# Mutating an antibody Fv against a bacterial AMMECR1 domain

The surface covered by this antibody Fv lay across several strands and neighbouring loops of a bacterial AMMECR1 domain-containing protein. It mixed aromatic and aliphatic side chains with polar groups and exposed backbone. Nothing was measured experimentally: all structures and binding effects were computational predictions.

Target sequence: MLTDSEKMTLLKLARSTLEAFFADREQPQMDNPSAGLREHCGAFVTLTEQGELRGCIGHLRSEQELYLTIQQMAIAAATEDPRFRPVSAAELALVHIEISVLSPMVRVADVKEIEIGRDGLYIVSGFQSGVLLPQVATEWGWDRDEFLEQVCRKAGLPRNAWRAGSTLYRFSAQVFEEQLQAKSA

Starting Fv: VH: EVQLVESGGGLVQPGGSLRLSCAASGFSISNYLMHWVRQAPGQGLEWVAYIDTFVDFTSYADSVKGRFTISADTSKNTAYLQMNSLRAEDTAVYYCARSLFPNGMGSNYGSLGYWGQGTLVTVSS VL: DIQMTQSPSSLSASVGDRVTITCRASQSVGNYVAWYQQKPGKAPKLLIYSASSLQSGVPSRFSGSRSGTDFTLTISSLQPEDFATYYCQQSDSERGTITFGQGTKVEIK

Backbone model:
Amino acid sequence: MLTDSEKMTLLKLARSTLEAFFADREQPQMDNPSAGLREHCGAFVTLTEQGELRGCIGHLRSEQELYLTIQQMAIAAATEDPRFRPVSAAELALVHIEISVLSPMVRVADVKEIEIGRDGLYIVSGFQSGVLLPQVATEWGWDRDEFLEQVCRKAGLPRNAWRAGSTLYRFSAQVFEEQLQAKSA
Amino acid sequence: EVQLVESGGGLVQPGGSLRLSCAASGFSISNYLMHWVRQAPGQGLEWVAYIDTFVDFTSYADSVKGRFTISADTSKNTAYLQMNSLRAEDTAVYYCARSLFPNGMGSNYGSLGYWGQGTLVTVSS
Amino acid sequence: DIQMTQSPSSLSASVGDRVTITCRASQSVGNYVAWYQQKPGKAPKLLIYSASSLQSGVPSRFSGSRSGTDFTLTISSLQPEDFATYYCQQSDSERGTITFGQGTKVEIK
């Protein structure tokens, strides 16, 4: 579990990484990162602008230390999300950063193991896979059955694909975001 | 920057073997589907195989089943294509390609967003 | 296997022309069709995914559409850099296989 200090450090690192990237400066270095920042786990960086999704890229697992993964995912979310044009330097001040840090994926043997509010879901069948973070089910008021159907939909699978022909995982996530400012610069 | 660099192509006799490598940088191959696609001289594109290292799943075109094996070493961030029992019709430029989206972002993983520059395999007596 | 029948095999056009290339799937493939551009000696470049979604960095003169099992790539006003070979591609998620069309060469008139 990341501490509040570690969460704040990752948010500041993500922002300073983007600022350096768009200014063509050397990426921020981190001397003596704390234990939580050195963990090897999946993570997502989500960028929003005026409340709308602007980019979201992540890895479900990583062989790198978390702080390095966050730097890479921040740049990828800003510039490598195929759904969006790259973020511009002028636009960066309008962007809001959210980070999601994932626990290791656990294969689901029995769907009764899934706990709404605790668990996210990852489903795979062939070329199709979908992930939903734990908070999505609580934000939309879904029970377990709806959550299972929605992760299938996210993957582009039939709504009952979780019953057979696919592989299902559960995980937890820590989700944290930048505090909104009362006025912008 | 996403980069894919193929290597290991060359001239080989029919019935021979060859191993292709695809060194990836700018992303972790463990989070994407990695593909091989080939193009015979003057011909169109033919998909060969893919690997999903997250679930340890592979799939092959019928034309290469039983002769080719796709694999990966995530610690080296490299995908491989082992080609055995090579035939003249296997002569082609072989491209490594990565899925457009990382795993978990929907059903667009059959779309090949990034490609290497290819490596030539010539099967000739 | 799902066959992708691409037509025409070649065409000649002038700068500024509207160009339409079609691809027919032998059975339903949903929206899981992509379009690629390839220039001689180069790797293919993704233009369109999911039948109609424009890849980032691709000019807006390119568009894709679907009608049933028929898929269309349209270039609204051909530019000099658009003379290339174009491929459609389906992904069959049930079998985990990919099939390309045979290609359409777009040549200068």

Numbering runs sequentially along each chain, not by an antibody convention. Binder residues are labelled heavy or light, and all others belong to the target. Each variant was made from and compared with the parent, the best design up to that point.

## 1. Light G96A and T97L

The light G96A/T97L variant was predicted to bind about as well as the parent. Both CDR-L3 positions only grazed target Phe127, before and after, with light Ala96 also brushing Gly126. The added hydrophobic bulk apparently found little to bury, and the parent was kept.

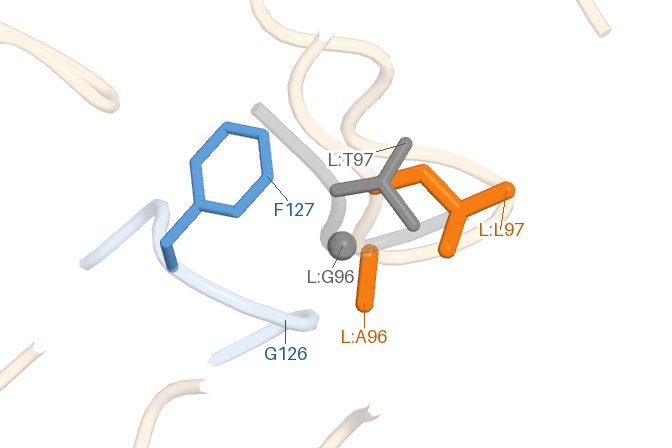
Light G96A and T97L near target Gly126 and Phe127, with old side chains gray, new ones orange and target residues blue. Dashes in these pictures mark polar contacts in a single prediction; the text follows the consensus of the predictions, so the two can differ.

## 2. Heavy S30G and light S93Y

Heavy S30G with light S93Y left predicted binding essentially unchanged. In CDR-H1, glycine gave up the serine's marginal contact with target Arg61 and Glu63. In CDR-L3, tyrosine lost the serine's hydrogen bond to Gln128 but lay against Phe127, Gln128, Leu157 and Pro158. The wider packing may merely have offset the losses, and neither mutation was retained.

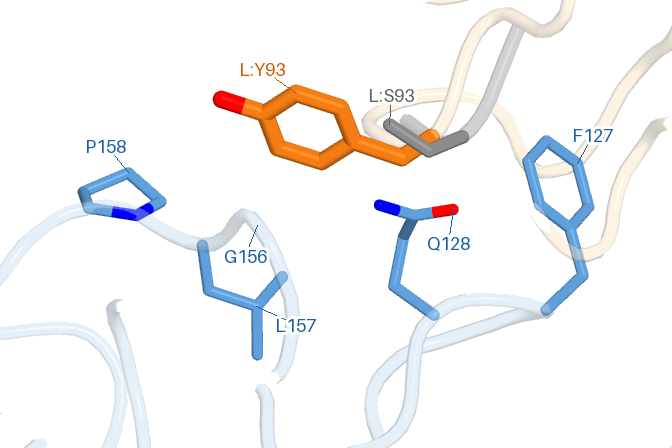
Light S93Y with target Phe127, Gln128, Gly156, Leu157 and Pro158.

## 3. Heavy G104R

Modelling indicated that heavy G104R greatly weakened the interface. In the parent, this CDR-H3 glycine hydrogen-bonded through its backbone to target Ser129 and to the backbone of Val131. The variant could not be placed reliably on the target. Such a close main-chain approach probably left no room for a long, charged side chain.

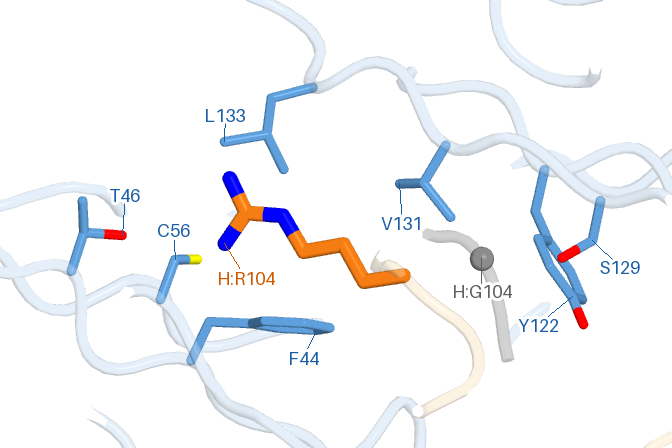
Heavy G104R amid target Phe44, Thr46, Cys56, Tyr122, Ser129, Val131 and Leu133.

## 4. Heavy F54W and light S93D

With heavy F54W and light S93D, predicted affinity fell far below the parent's. Heavy Phe54, in CDR-H2, had nestled among target Leu60, Arg61, Met105, Tyr122 and Tyr169, while light Ser93 had bonded to Gln128. No dependable binding mode emerged for the variant. Tryptophan may have overfilled the site, or aspartate may have brought an unwelcome charge; the two effects could not be separated.

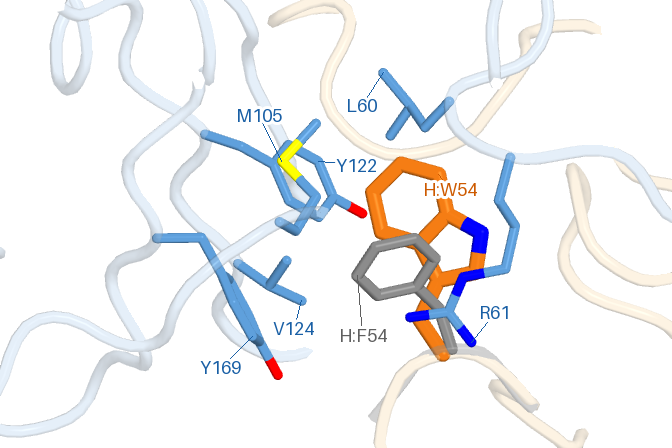
Heavy F54W, with the variant laid onto the parent's pose, among target Leu60, Arg61, Met105, Tyr122, Val124 and Tyr169.

## 5. Heavy Y32L

The heavy Y32L mutation severely compromised predicted affinity. This CDR-H1 tyrosine had only skimmed target His59, yet replacing it left the binder's placement uncertain. So slight a contact did not explain the loss. The ring may have supported the loop carrying heavy Asn31, which hydrogen-bonded to His59 and the backbone of Leu60 and Arg61.

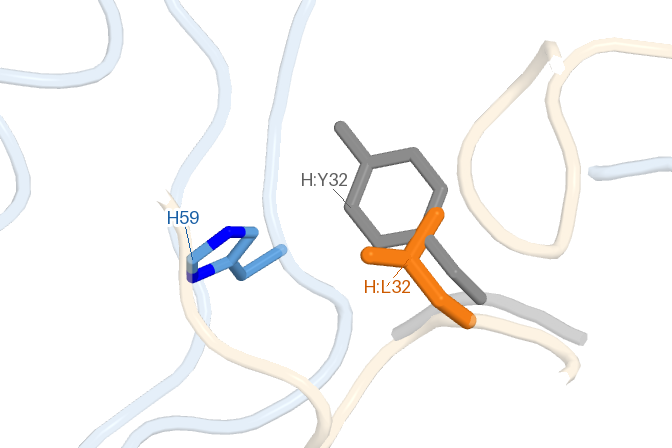
Heavy Y32L beside target His59.

## 6. Heavy F54L

For heavy F54L, the predicted outcome was a loss of affinity. Leucine kept the phenylalanine's contacts with target Leu60, Arg61 and Tyr122 but not those with Met105 and Tyr169. Hydrogen bonds appeared elsewhere in CDR-H2, while CDR-H3 lost some packing on Pro82 and Arg83. In this parent, the smaller side chain seemed to fill the site less well.

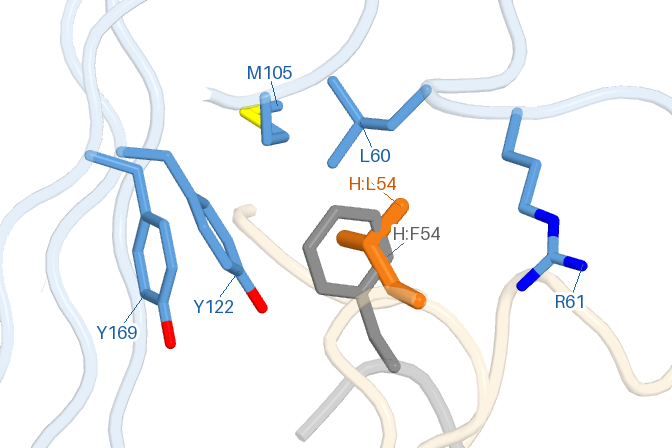
Heavy F54L among target Leu60, Arg61, Met105, Tyr122 and Tyr169.

## 7. Heavy Y109N

The heavy Y109N variant was expected to bind more tightly than the parent. The CDR-H3 tyrosine had covered target Phe127, Gln128 and Ser129 and hydrogen-bonded to Ser129, whereas asparagine scarcely reached Phe127. However, heavy Pro102 now met Ile57, and light Tyr49 rested on Pro82 and bonded to its backbone. Removing the ring may have let the Fv settle more favorably. This variant became the parent.

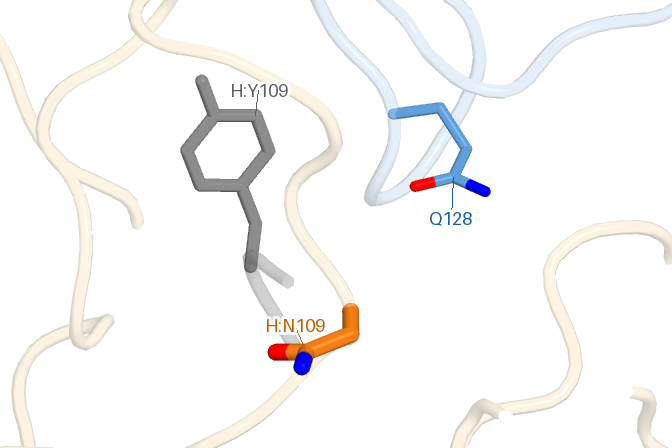
Heavy Y109N near target Gln128, with the old binder laid onto the new pose.

## 8. Heavy Y50W and F54Y

Heavy Y50W with F54Y sharply weakened predicted binding. In CDR-H2, heavy Trp50 kept the tyrosine's contact with target Phe127 and added Gly126. Heavy Tyr54 gained a backbone hydrogen bond to Arg61 but lost Tyr169, and the newly acquired contact with Ile57 and bond to Pro82 disappeared. Either enlarged side chain could have shifted the Fv, so the parent was kept.

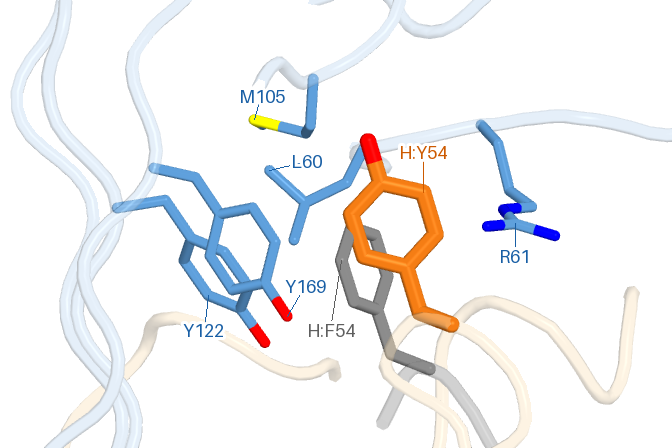
Heavy F54Y among target Leu60, Arg61, Met105, Tyr122 and Tyr169.

## 9. Heavy L33V and Y50N

In the model, heavy L33V with Y50N left a much weaker interface. Both original residues had pressed against target Phe127. Valine, in CDR-H1, still did so, but asparagine made only glancing contact. Heavy Asn31 also lost its bonds to the Leu60 and Arg61 backbone. Shrinking both side chains plausibly loosened the hydrophobic cradle around Phe127, although neither was tested alone.

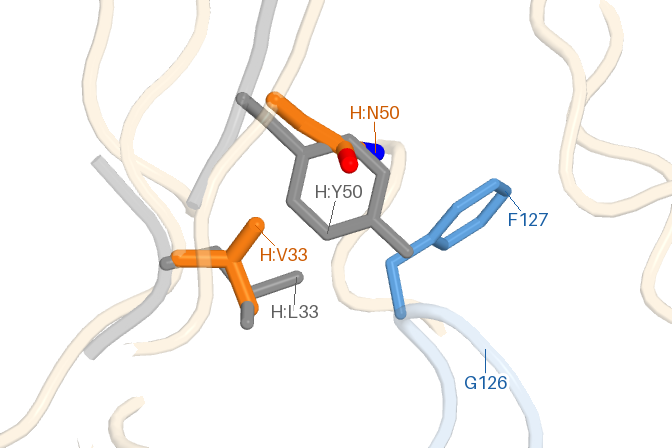
Heavy L33V and Y50N beside target Gly126 and Phe127.

## 10. Light S91G and G96S

With light S91G and G96S, predicted affinity was neither clearly raised nor lowered. Position 91 in CDR-L3 went from packing against target Phe127 to grazing it, and position 96 stayed peripheral. Light Ile98 also lost Phe127, while heavy Tyr50 gained a hydrogen bond to that residue's backbone. This side of the cradle appeared forgiving, but the pair was not carried forward.

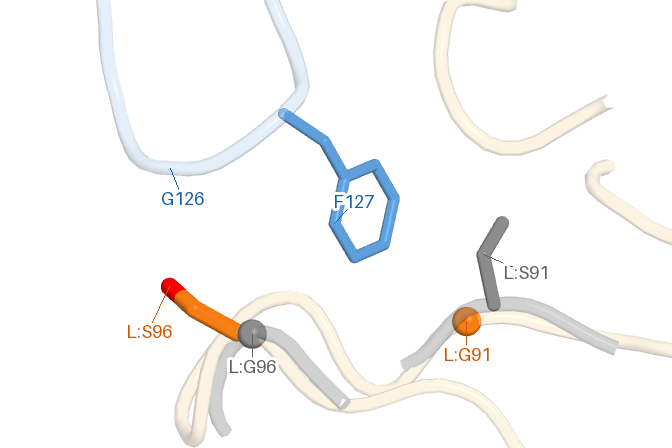
Light S91G and G96S beside target Gly126 and Phe127.

## 11. Heavy V55F and light Y49K

The heavy V55F and light Y49K mutations greatly compromised predicted affinity. In CDR-H2, phenylalanine exchanged the valine's contact with target Val124 for Tyr122 while keeping Tyr169. Neighbouring heavy Phe54 lost both tyrosines, which suggested crowding. In the light framework, lysine replaced the tyrosine's packing and hydrogen bond at Pro82 with no stable contact. Either mutation could have caused the decline.

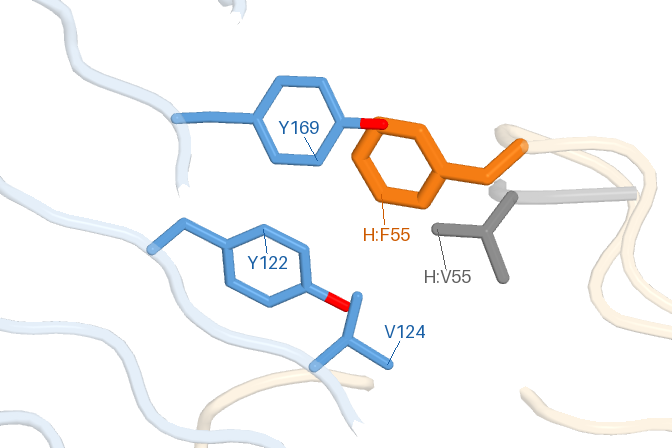
Heavy V55F with target Tyr122, Val124 and Tyr169.

## 12. Heavy F54L

For heavy F54L, now in the parent carrying heavy Asn109, the prediction was little change in affinity. Leucine again lost target Tyr169 but this time kept Met105, along with Leu60, Arg61 and Tyr122. Heavy Ser30 gained packing and a hydrogen bond at Arg61, while CDR-H3 lost contacts with Pro82 and Arg83. The cost of leucine thus seemed to depend on its surroundings. Phenylalanine was retained.

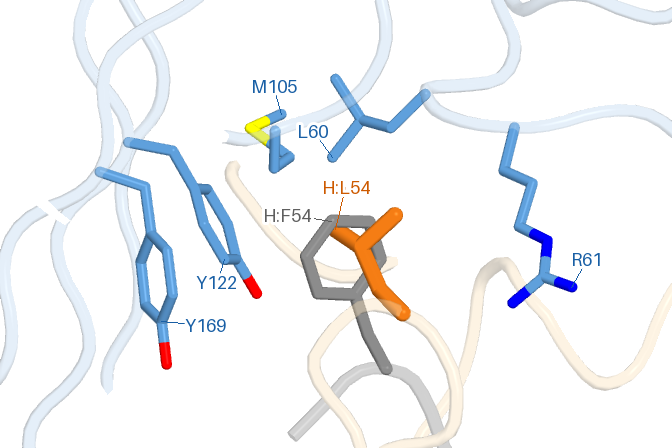
Heavy F54L among target Leu60, Arg61, Met105, Tyr122 and Tyr169.

## 13. Light S93Q

The light S93Q variant was likely, by prediction, to bind about as well as the parent. The longer polar side chain kept the serine's contact with target Gln128 and reached Phe127, while light Tyr49 lost its bond to Pro82. As with tyrosine here, extra reach brought no evident advantage, and serine stayed.

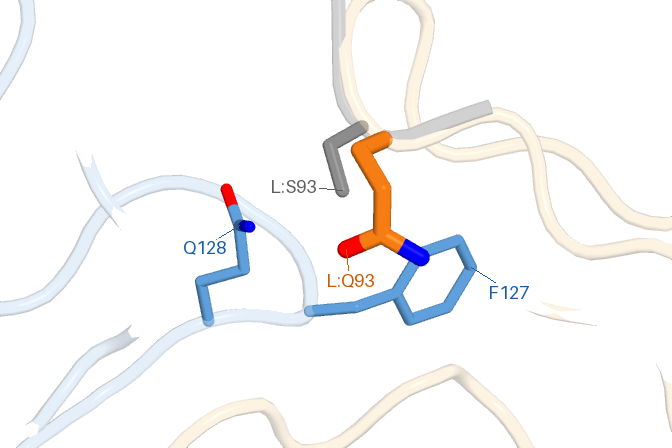
Light S93Q with target Phe127 and Gln128.

## 14. Heavy V55L

Heavy V55L weakened predicted binding. Leucine lay against target Val124 and Tyr169 just as valine had, so the contacts offered no explanation. The compact, β-branched valine may have suited the space or the CDR-H2 conformation better, and it was kept.

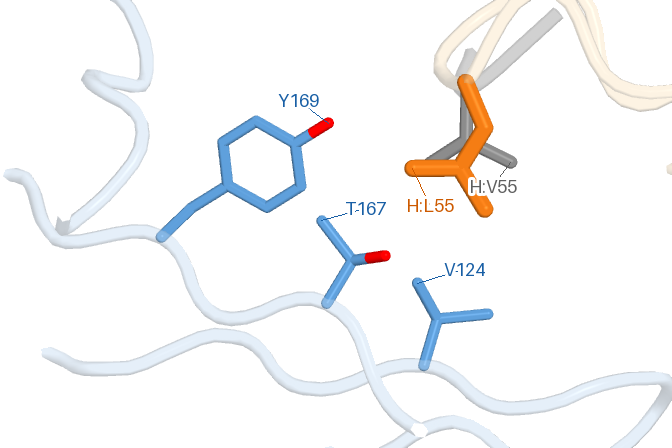
Heavy V55L with target Val124, Thr167 and Tyr169.

## 15. Heavy M105V and N109R

Modelling indicated that heavy M105V with N109R strengthened the interface. Within CDR-H3, valine gave up the methionine's packing on target Phe44 and Cys56 and only brushed Ser129 and Lys154. Arginine, unlike asparagine, lay along Phe127 and hydrogen-bonded to the backbone of Gly126 and Phe127, including through its own main chain. Heavy Asn103, Gly106 and Val55 gained contacts with Tyr122, Gln128 and Thr167, respectively.

A flexible side chain rich in hydrogen-bond donors suits exposed backbone carbonyls, although the arginine's contribution was not isolated from the valine's. Both mutations were retained.

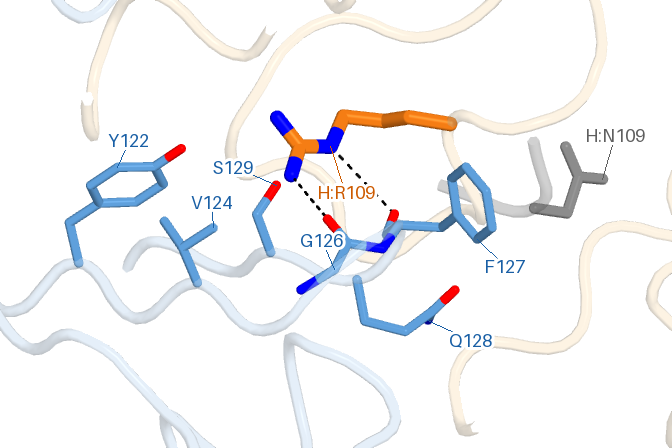
Heavy N109R with target Tyr122, Val124, Gly126, Phe127, Gln128 and Ser129, with the old binder laid onto the new pose.

## The final design

Variant 15 was the best design overall, with a confidently modelled interface and better predicted binding than the starting Fv. Its net mutations were heavy M105V and Y109R, the latter reached through asparagine.

Final Fv: VH: EVQLVESGGGLVQPGGSLRLSCAASGFSISNYLMHWVRQAPGQGLEWVAYIDTFVDFTSYADSVKGRFTISADTSKNTAYLQMNSLRAEDTAVYYCARSLFPNGVGSNRGSLGYWGQGTLVTVSS VL: DIQMTQSPSSLSASVGDRVTITCRASQSVGNYVAWYQQKPGKAPKLLIYSASSLQSGVPSRFSGSRSGTDFTLTISSLQPEDFATYYCQQSDSERGTITFGQGTKVEIK

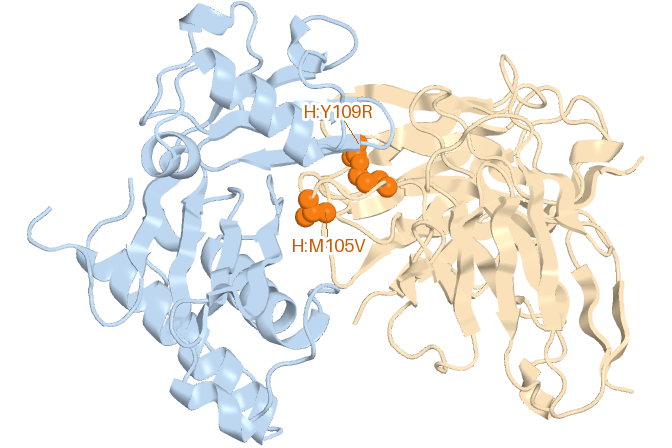
The final complex, with the target pale blue, the binder pale orange and side chains differing from the start as orange spheres.

## What the target wants from a binder

The predictions favored a largely hydrophobic cradle for target Phe127, built from heavy Leu33 and Tyr50 with more dispensable help from light Ser91 and Ile98. On the patch around Tyr122 and Tyr169, they favored phenylalanine at heavy 54 and compact valine at heavy 55. Leucine at 54 was at best neutral.

They also favored hydrogen bonds involving backbone: heavy Asn31 at Leu60 and Arg61, and heavy Gly104 and Gly106 along the strand from Gln128 to Val131. At heavy 109, asparagine was preferred to tyrosine, and arginine paired with heavy Val105 did better still.

The predictions argued against arginine in place of heavy Gly104, leucine at heavy 55, and replacing heavy Tyr32 with leucine despite its slight contact. Larger aromatics at heavy 50, 54 or 55, shrinking heavy 33 and 50, light Lys49 and light Asp93 also warranted caution, though each fared badly only as part of a pair. Otherwise, the CDR-L3 mutations tested were tolerated without improving predicted affinity.